A nanobody against the acylphosphatase-like protein MJ0553

A surface that mixes hydrophobic side chains with acidic ones sets a binder two tasks: it must cover the nonpolar groups, and it must leave the carboxylates either in water or with a polar partner. The site studied here, on the acylphosphatase-like domain of MJ0553 from Methanocaldococcus jannaschii, spread such a mixture over strands, loops and a short stretch of helix.

The target sequence was: TYELIIYGRVQHVGFRDRIEHIGRGLGISGVVYNHKDGTVRILANFDDEEIKELFKKSIKALEKKDKLIKIEKIEEKELNAYIEFPEGISRLSSDDILE

The starting nanobody was: QVQLVESGGGLVQPGGSLRLSCAASGFPSGEYSRTSMGWFRQAPGQGLEAVAAINPNGRMKYYADSVKGRFTISRDNSKNTLYLQMNSLRAEDTAVYYCAALRSFLAIMGNAADYWGQGTLVTVSS

In silico complex, binder last:
Amino acid sequence: TYELIIYGRVQHVGFRDRIEHIGRGLGISGVVYNHKDGTVRILANFDDEEIKELFKKSIKALEKKDKLIKIEKIEEKELNAYIEFPEGISRLSSDDILE
Amino acid sequence: QVQLVESGGGLVQPGGSLRLSCAASGFPSGEYSRTSMGWFRQAPGQGLEAVAAINPNGRMKYYADSVKGRFTISRDNSKNTLYLQMNSLRAEDTAVYYCAALRSFLAIMGNAADYWGQGTLVTVSS
Repeated sequence: TYELIIYGRVQHVGFRDRIEHIGRGLGISGVVYNHKDGTVRILANFDDEEIKELFKKSIKALEKKDKLIKIEKIEEKELNAYIEFPEGISRLSSDDILE
Repeated sequence: QVQLVESGGGLVQPGGSLRLSCAASGFPSGEYSRTSMGWFRQAPGQGLEAVAAINPNGRMKYYADSVKGRFTISRDNSKNTLYLQMNSLRAEDTAVYYCAALRSFLAIMGNAADYWGQGTLVTVSS
């Protein structure tokens, strides 16, 4: 399972909905949520490296489609655990605190 | 204040099943439904081991490799209750099992919890 950390103007601009749509189209299971530090975080499982890179590329492309979205960087970390996402990709509510 | 009380432990033969329950009380209104929960265990003479975790709406679940496919974590937010269904039990599952309220879902990976139950003993023996 991977964590993606997305920096920039990414909260309160419809970004999470767009990520959920992209992930659903690619068959990705995971969650996307706003972090208190201003980043958007994604926990996700990928079938292979090619799907992971396509997902990140598709997310970066949103900056070209929406002037409100600015992506400064995407950090990636492989977790030392496997997390199950029984409902596929989804948004966590603002009340679901991961940290 | 917050109290977690486990039940359902006991003696069971290898290959058998048990269902653990954890009743939560003392949470402010609505706070249980916003709290990630987990199960930990401690075998005699061993350290604490994370077994499973579940986030508030059940969209994230964690299982230790040693129990994956055999144990199922679940919750009922209307009853402030957490469950662990344990199937295909083995001697190495013998431990005291603890219910825990996590600061966050990812806190399960650091063996960290804000609140702990008293534990319920599970013994798997022929």

Residues were numbered sequentially along each chain, without an antibody numbering scheme. All structures, and every verdict on whether a replacement helped, hurt or left binding unchanged, came from computation rather than experiment.

In the starting model, the binder's CDR2 lay along the target stretch from A81 to E87, while CDR3 reached target L98 and E99. This nanobody served as the current lead until a design improved on it.

The first design, N55A/R59Y, was predicted to be tolerated, with no gain, and was set aside. Binder N55 gave up its hydrogen bond to target D96, and position 59 lost a salt bridge to target E87 and a hydrogen bond to the R91 backbone. The new tyrosine, however, bonded to target D96 and rested against L92, which may have compensated.

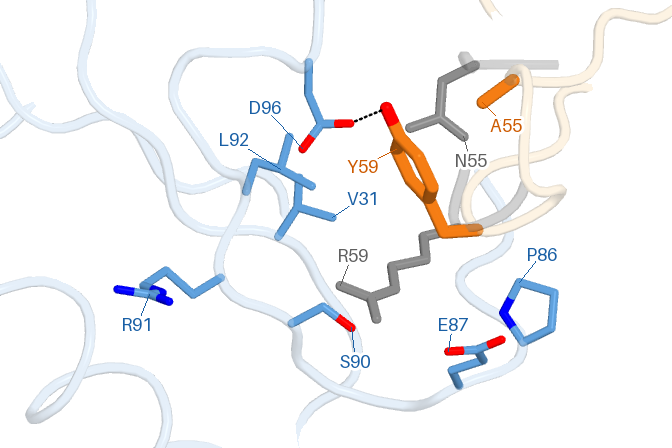
N55A/R59Y is shown near target E87, R91, L92 and D96, with old side chains in gray, new ones in orange and target residues in blue. Throughout, dashed lines are the polar contacts of just the one model drawn; some don't hold up in repeat predictions, and the text doesn't count them.

With S104G, the nanobody was far more likely to bind, by the model. The CDR3 serine had hydrogen-bonded to the backbone of target L98 and leaned on E99, whereas glycine only grazed I97 and L98. Its neighbours gained instead: binder F105 and L106 formed main-chain hydrogen bonds with target I97 and L98, respectively. The small, flexible glycine probably let the two backbones draw together. This design became the current lead.

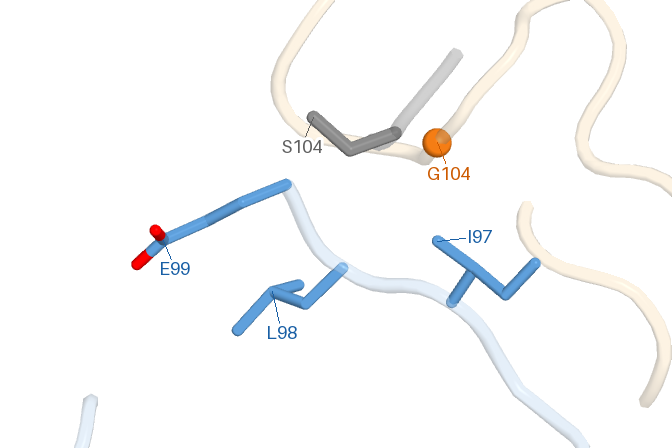
S104G is shown beside target I97, L98 and E99.

M60I was predicted to be severely damaging. The CDR2 methionine had nestled among target V31, I83, F85 and L98, but isoleucine retained only F85, and binder R59 lost its salt bridge to target E87. A shorter chain, branched next to the backbone, apparently could not reach across this hydrophobic patch.

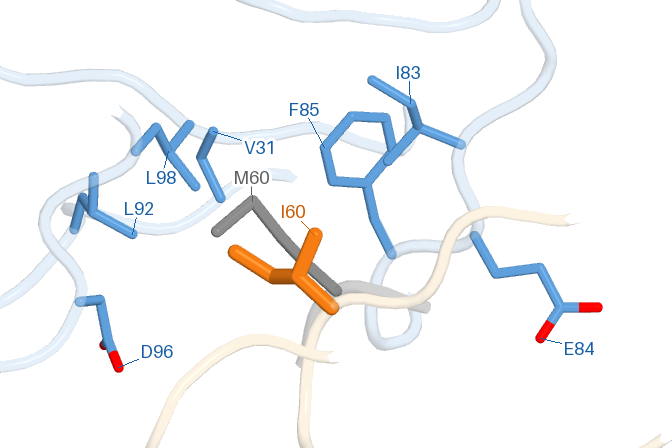
M60I is shown among target V31, I83, F85 and L98.

The CDR3 pair R103Y/M109V was expected to give a much weaker binder. Position 103 made only glancing contact as either arginine or tyrosine, while valine at 109 largely withdrew from target A81. The main-chain bond between binder F105 and target I97 also disappeared. The loop may have been unseated, though neither replacement could be blamed alone.

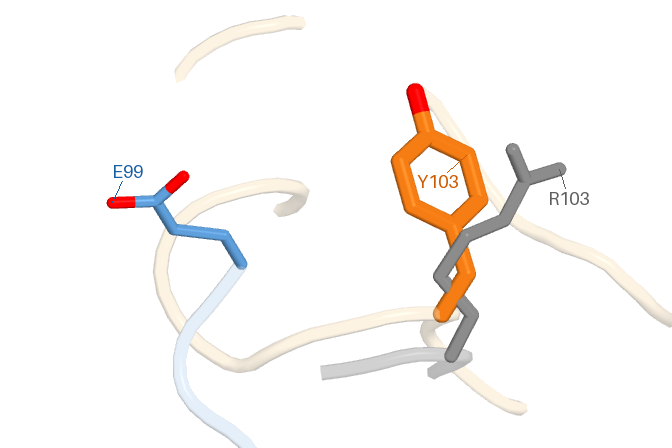
R103Y is shown with target E99.

M60L left the nanobody far less likely to bind, by the model. No reliable arrangement of the complex emerged, so there were no new contacts to interpret. Since leucine is also nonpolar, the result suggested that methionine's slender, flexible shape mattered beyond its hydrophobicity.

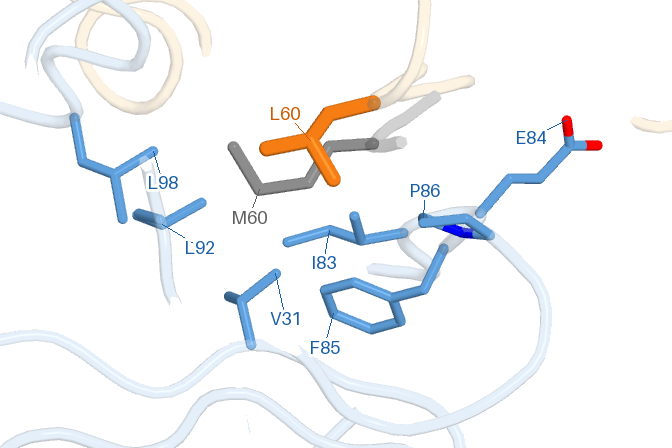
M60L is shown with target V31, I83, F85 and L98.

N57D/A107S was predicted to be advantageous and became the current lead, with G104 retained. Binder position 57 had no lasting contact before or after, while serine at 107 turned a faint touch on target L98 into a hydrogen bond to its backbone. The nanobody also settled into a different position. Binder Y63 now paired backbones with target Y82 and binder Y62 met target I83, as binder N55 and P56 left target D96. Longer pairing along the target strand was a plausible source of the gain, but this design alone could not tell which replacement was responsible.

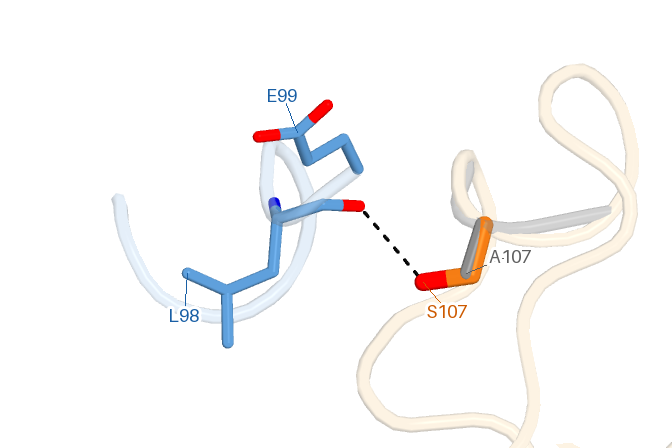
A107S is shown near target L98 and E99, with the old binder superimposed on the new pose.

Restoring serine with G104S was predicted to be neutral, so glycine stayed. Where glycine had skimmed target D95 and D96, serine pressed against D96, I97 and L98, but binder L106 lost the main-chain bond it had by then formed with target D96. The earlier advantage of glycine thus seemed to depend on the surrounding sequence and pose.

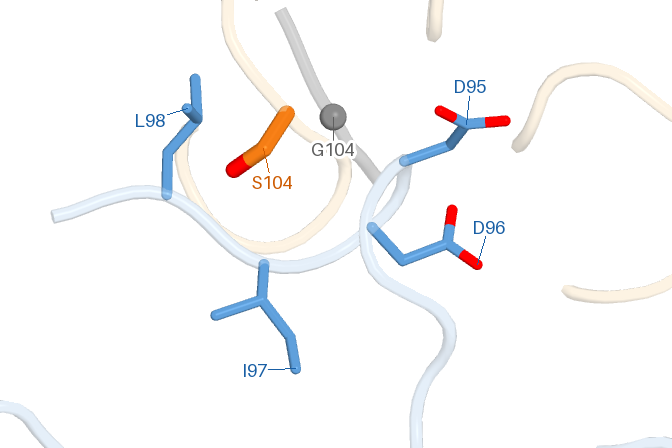
G104S is shown alongside target D95, D96, I97 and L98.

The K61Y/S107H design was expected to be a weaker binder than the current lead. Tyrosine at 61 kept the main-chain bond to target E84 but lay against P86, whereas lysine had lain against E84 itself. At 107, histidine bonded to the backbone of target E99 in place of L98. The nanobody moved, breaking the backbone pairing of binder Y63 and D65 with target Y82 and N80, which probably outweighed renewed contacts around target D96.

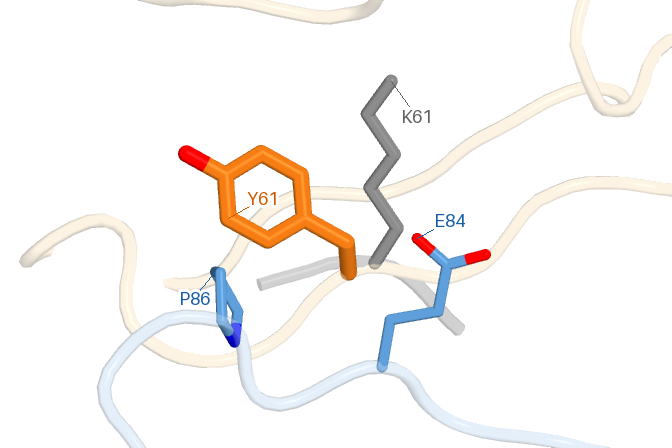
K61Y is shown with target E84 and P86.

A112P made binding less likely, by the model. The CDR3 alanine had only brushed target E99, and proline found no consistent partner. Yet the nanobody changed position, and binder K61, Y62 and Y63 lost contacts with target E84, I83 and Y82. Proline restricts the backbone and lacks an amide hydrogen, so it may have acted by reshaping the loop.

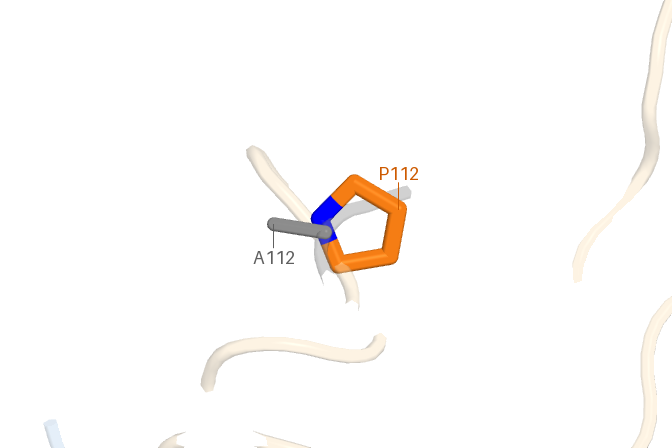
A112P is shown with the old binder superimposed on the new pose and no target residue near enough to draw.

K61V/S107L was predicted to be damaging. Valine preserved the main-chain bond to target E84 but turned its packing to P86, and leucine exchanged serine's bond to target L98 for contact with E99. In the altered pose, binder Y62 left target A81 and I83, and binder Y63 came unpaired from target Y82. Binder D57 also approached target D96, a potentially repulsive meeting of carboxylates. The effects of the two replacements were not separated.

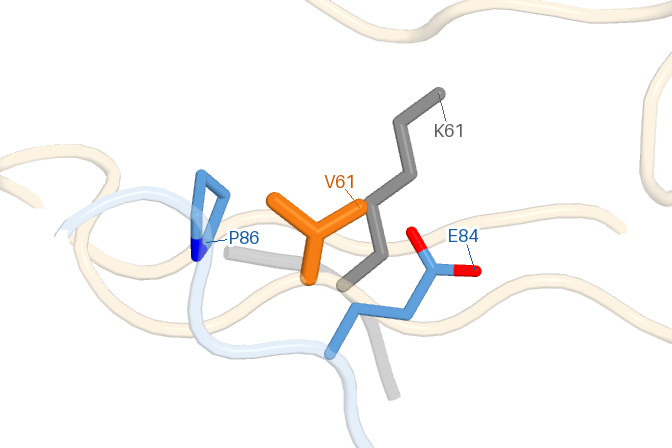
K61V is shown beside target E84 and P86.

A weaker binder was also expected from S36Y/M60I. In CDR1, tyrosine at 36 rested on target D96 and hydrogen-bonded to it, where serine had scarcely reached. Position 60, however, moved from target F85 to P86, and binder L106 lost both its contact with target L92 and its main-chain bond to D96. The result fitted the earlier cost of M60I and left the tyrosine's own value unknown.

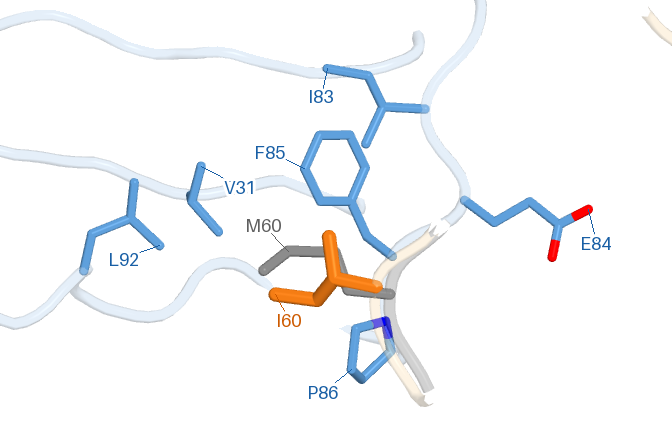
M60I is shown near target I83, F85, P86 and L92.

M109L was about as likely to bind as the current lead, by the model, and was not kept. Methionine had lain against target L79, while leucine made only light contact with L43 and L79. New contacts from binder R103 and S107 to target E99 may have offset the looser fit.

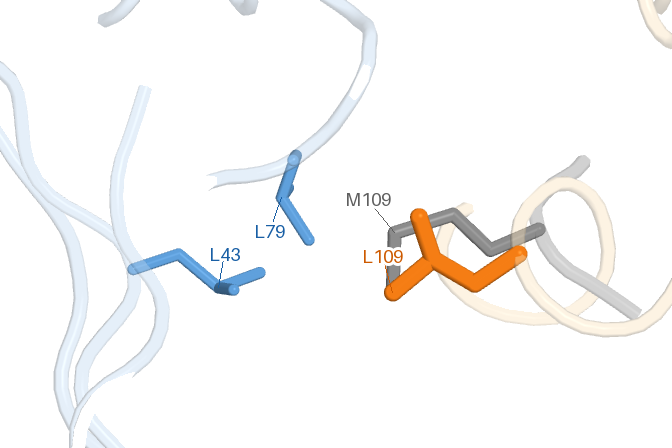
M109L is shown with target L43 and L79.

The reversion S107A was predicted to be slightly advantageous and became the current lead. Alanine gave up the hydrogen bond to the target L98 backbone and sat against E99, an exchange that did not obviously explain the small gain. The serine was evidently dispensable, which pointed to N57D as the useful half of the earlier pair, presumably through an indirect effect.

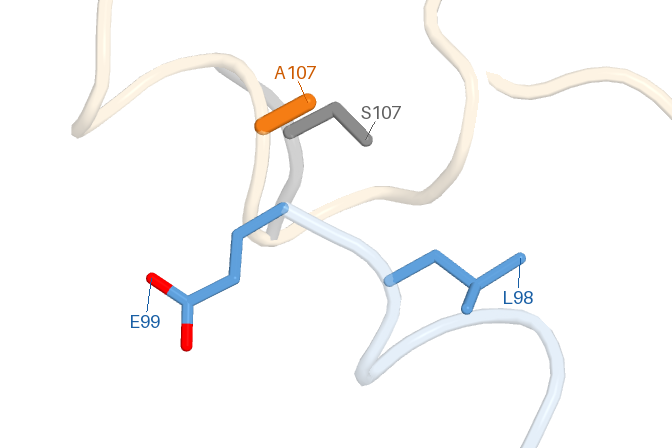
S107A is shown next to target L98 and E99.

Y62F was predicted to be tolerated without benefit, and tyrosine was retained. Both rings covered target A81 and I83, suggesting that the hydroxyl contributed little.

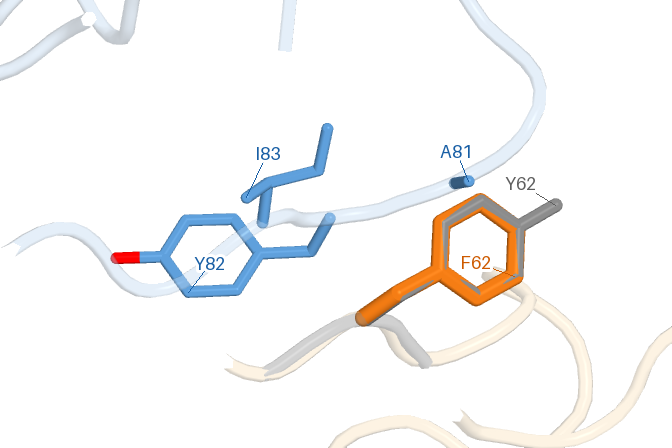
Y62F is shown against target A81, Y82 and I83.

With M60K, the nanobody was expected to be a weaker binder. Methionine in the current lead touched target F85, L92 and D96. Lysine kept L92, reached V31 and formed a salt bridge with D96, but lost F85. The ion pair probably did not repay the cost of placing a charge in largely nonpolar surroundings.

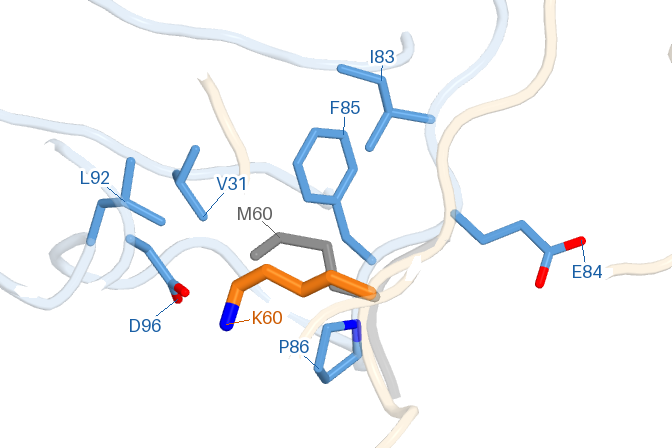
M60K is shown among target V31, F85, L92 and D96.

The best design overall was the one produced by S107A, which differed from the start only by N57D/S104G. It was far more likely to bind than the starting nanobody, by the model, and its interface was predicted with confidence.

Its sequence was: QVQLVESGGGLVQPGGSLRLSCAASGFPSGEYSRTSMGWFRQAPGQGLEAVAAINPDGRMKYYADSVKGRFTISRDNSKNTLYLQMNSLRAEDTAVYYCAALRGFLAIMGNAADYWGQGTLVTVSS

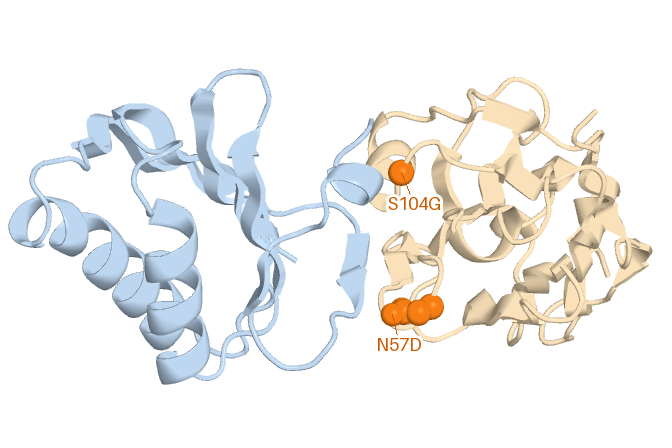
The final complex is shown with the target in pale blue, the binder in pale orange and the side chains that differ from the start as orange spheres.

Taken together, the predictions favored a binder that recognized this target's backbone as well as its side chains. Binder K61, Y63 and D65 paired main chains with target E84, Y82 and N80. Binder F105 and L106 did the same with target D96, while their hydrophobic side chains covered target I83, Y33, L92 and I97. The preferred side chains on the binder were methionine at 60, an aromatic ring at 62, a small residue at 107 and methionine or leucine at 109. Aspartate at 57 appeared to help without direct contact, and glycine at 104 helped greatly at first, although serine later matched it.

The predictions disfavored branched or charged replacements at binder position 60 and proline at 112. They also went against R103Y/M109V, and against replacing K61 while enlarging residue 107, both tested only as pairs. New side-chain bonds to target D96 brought no predicted gain when hydrophobic fit or backbone pairing was lost along with them.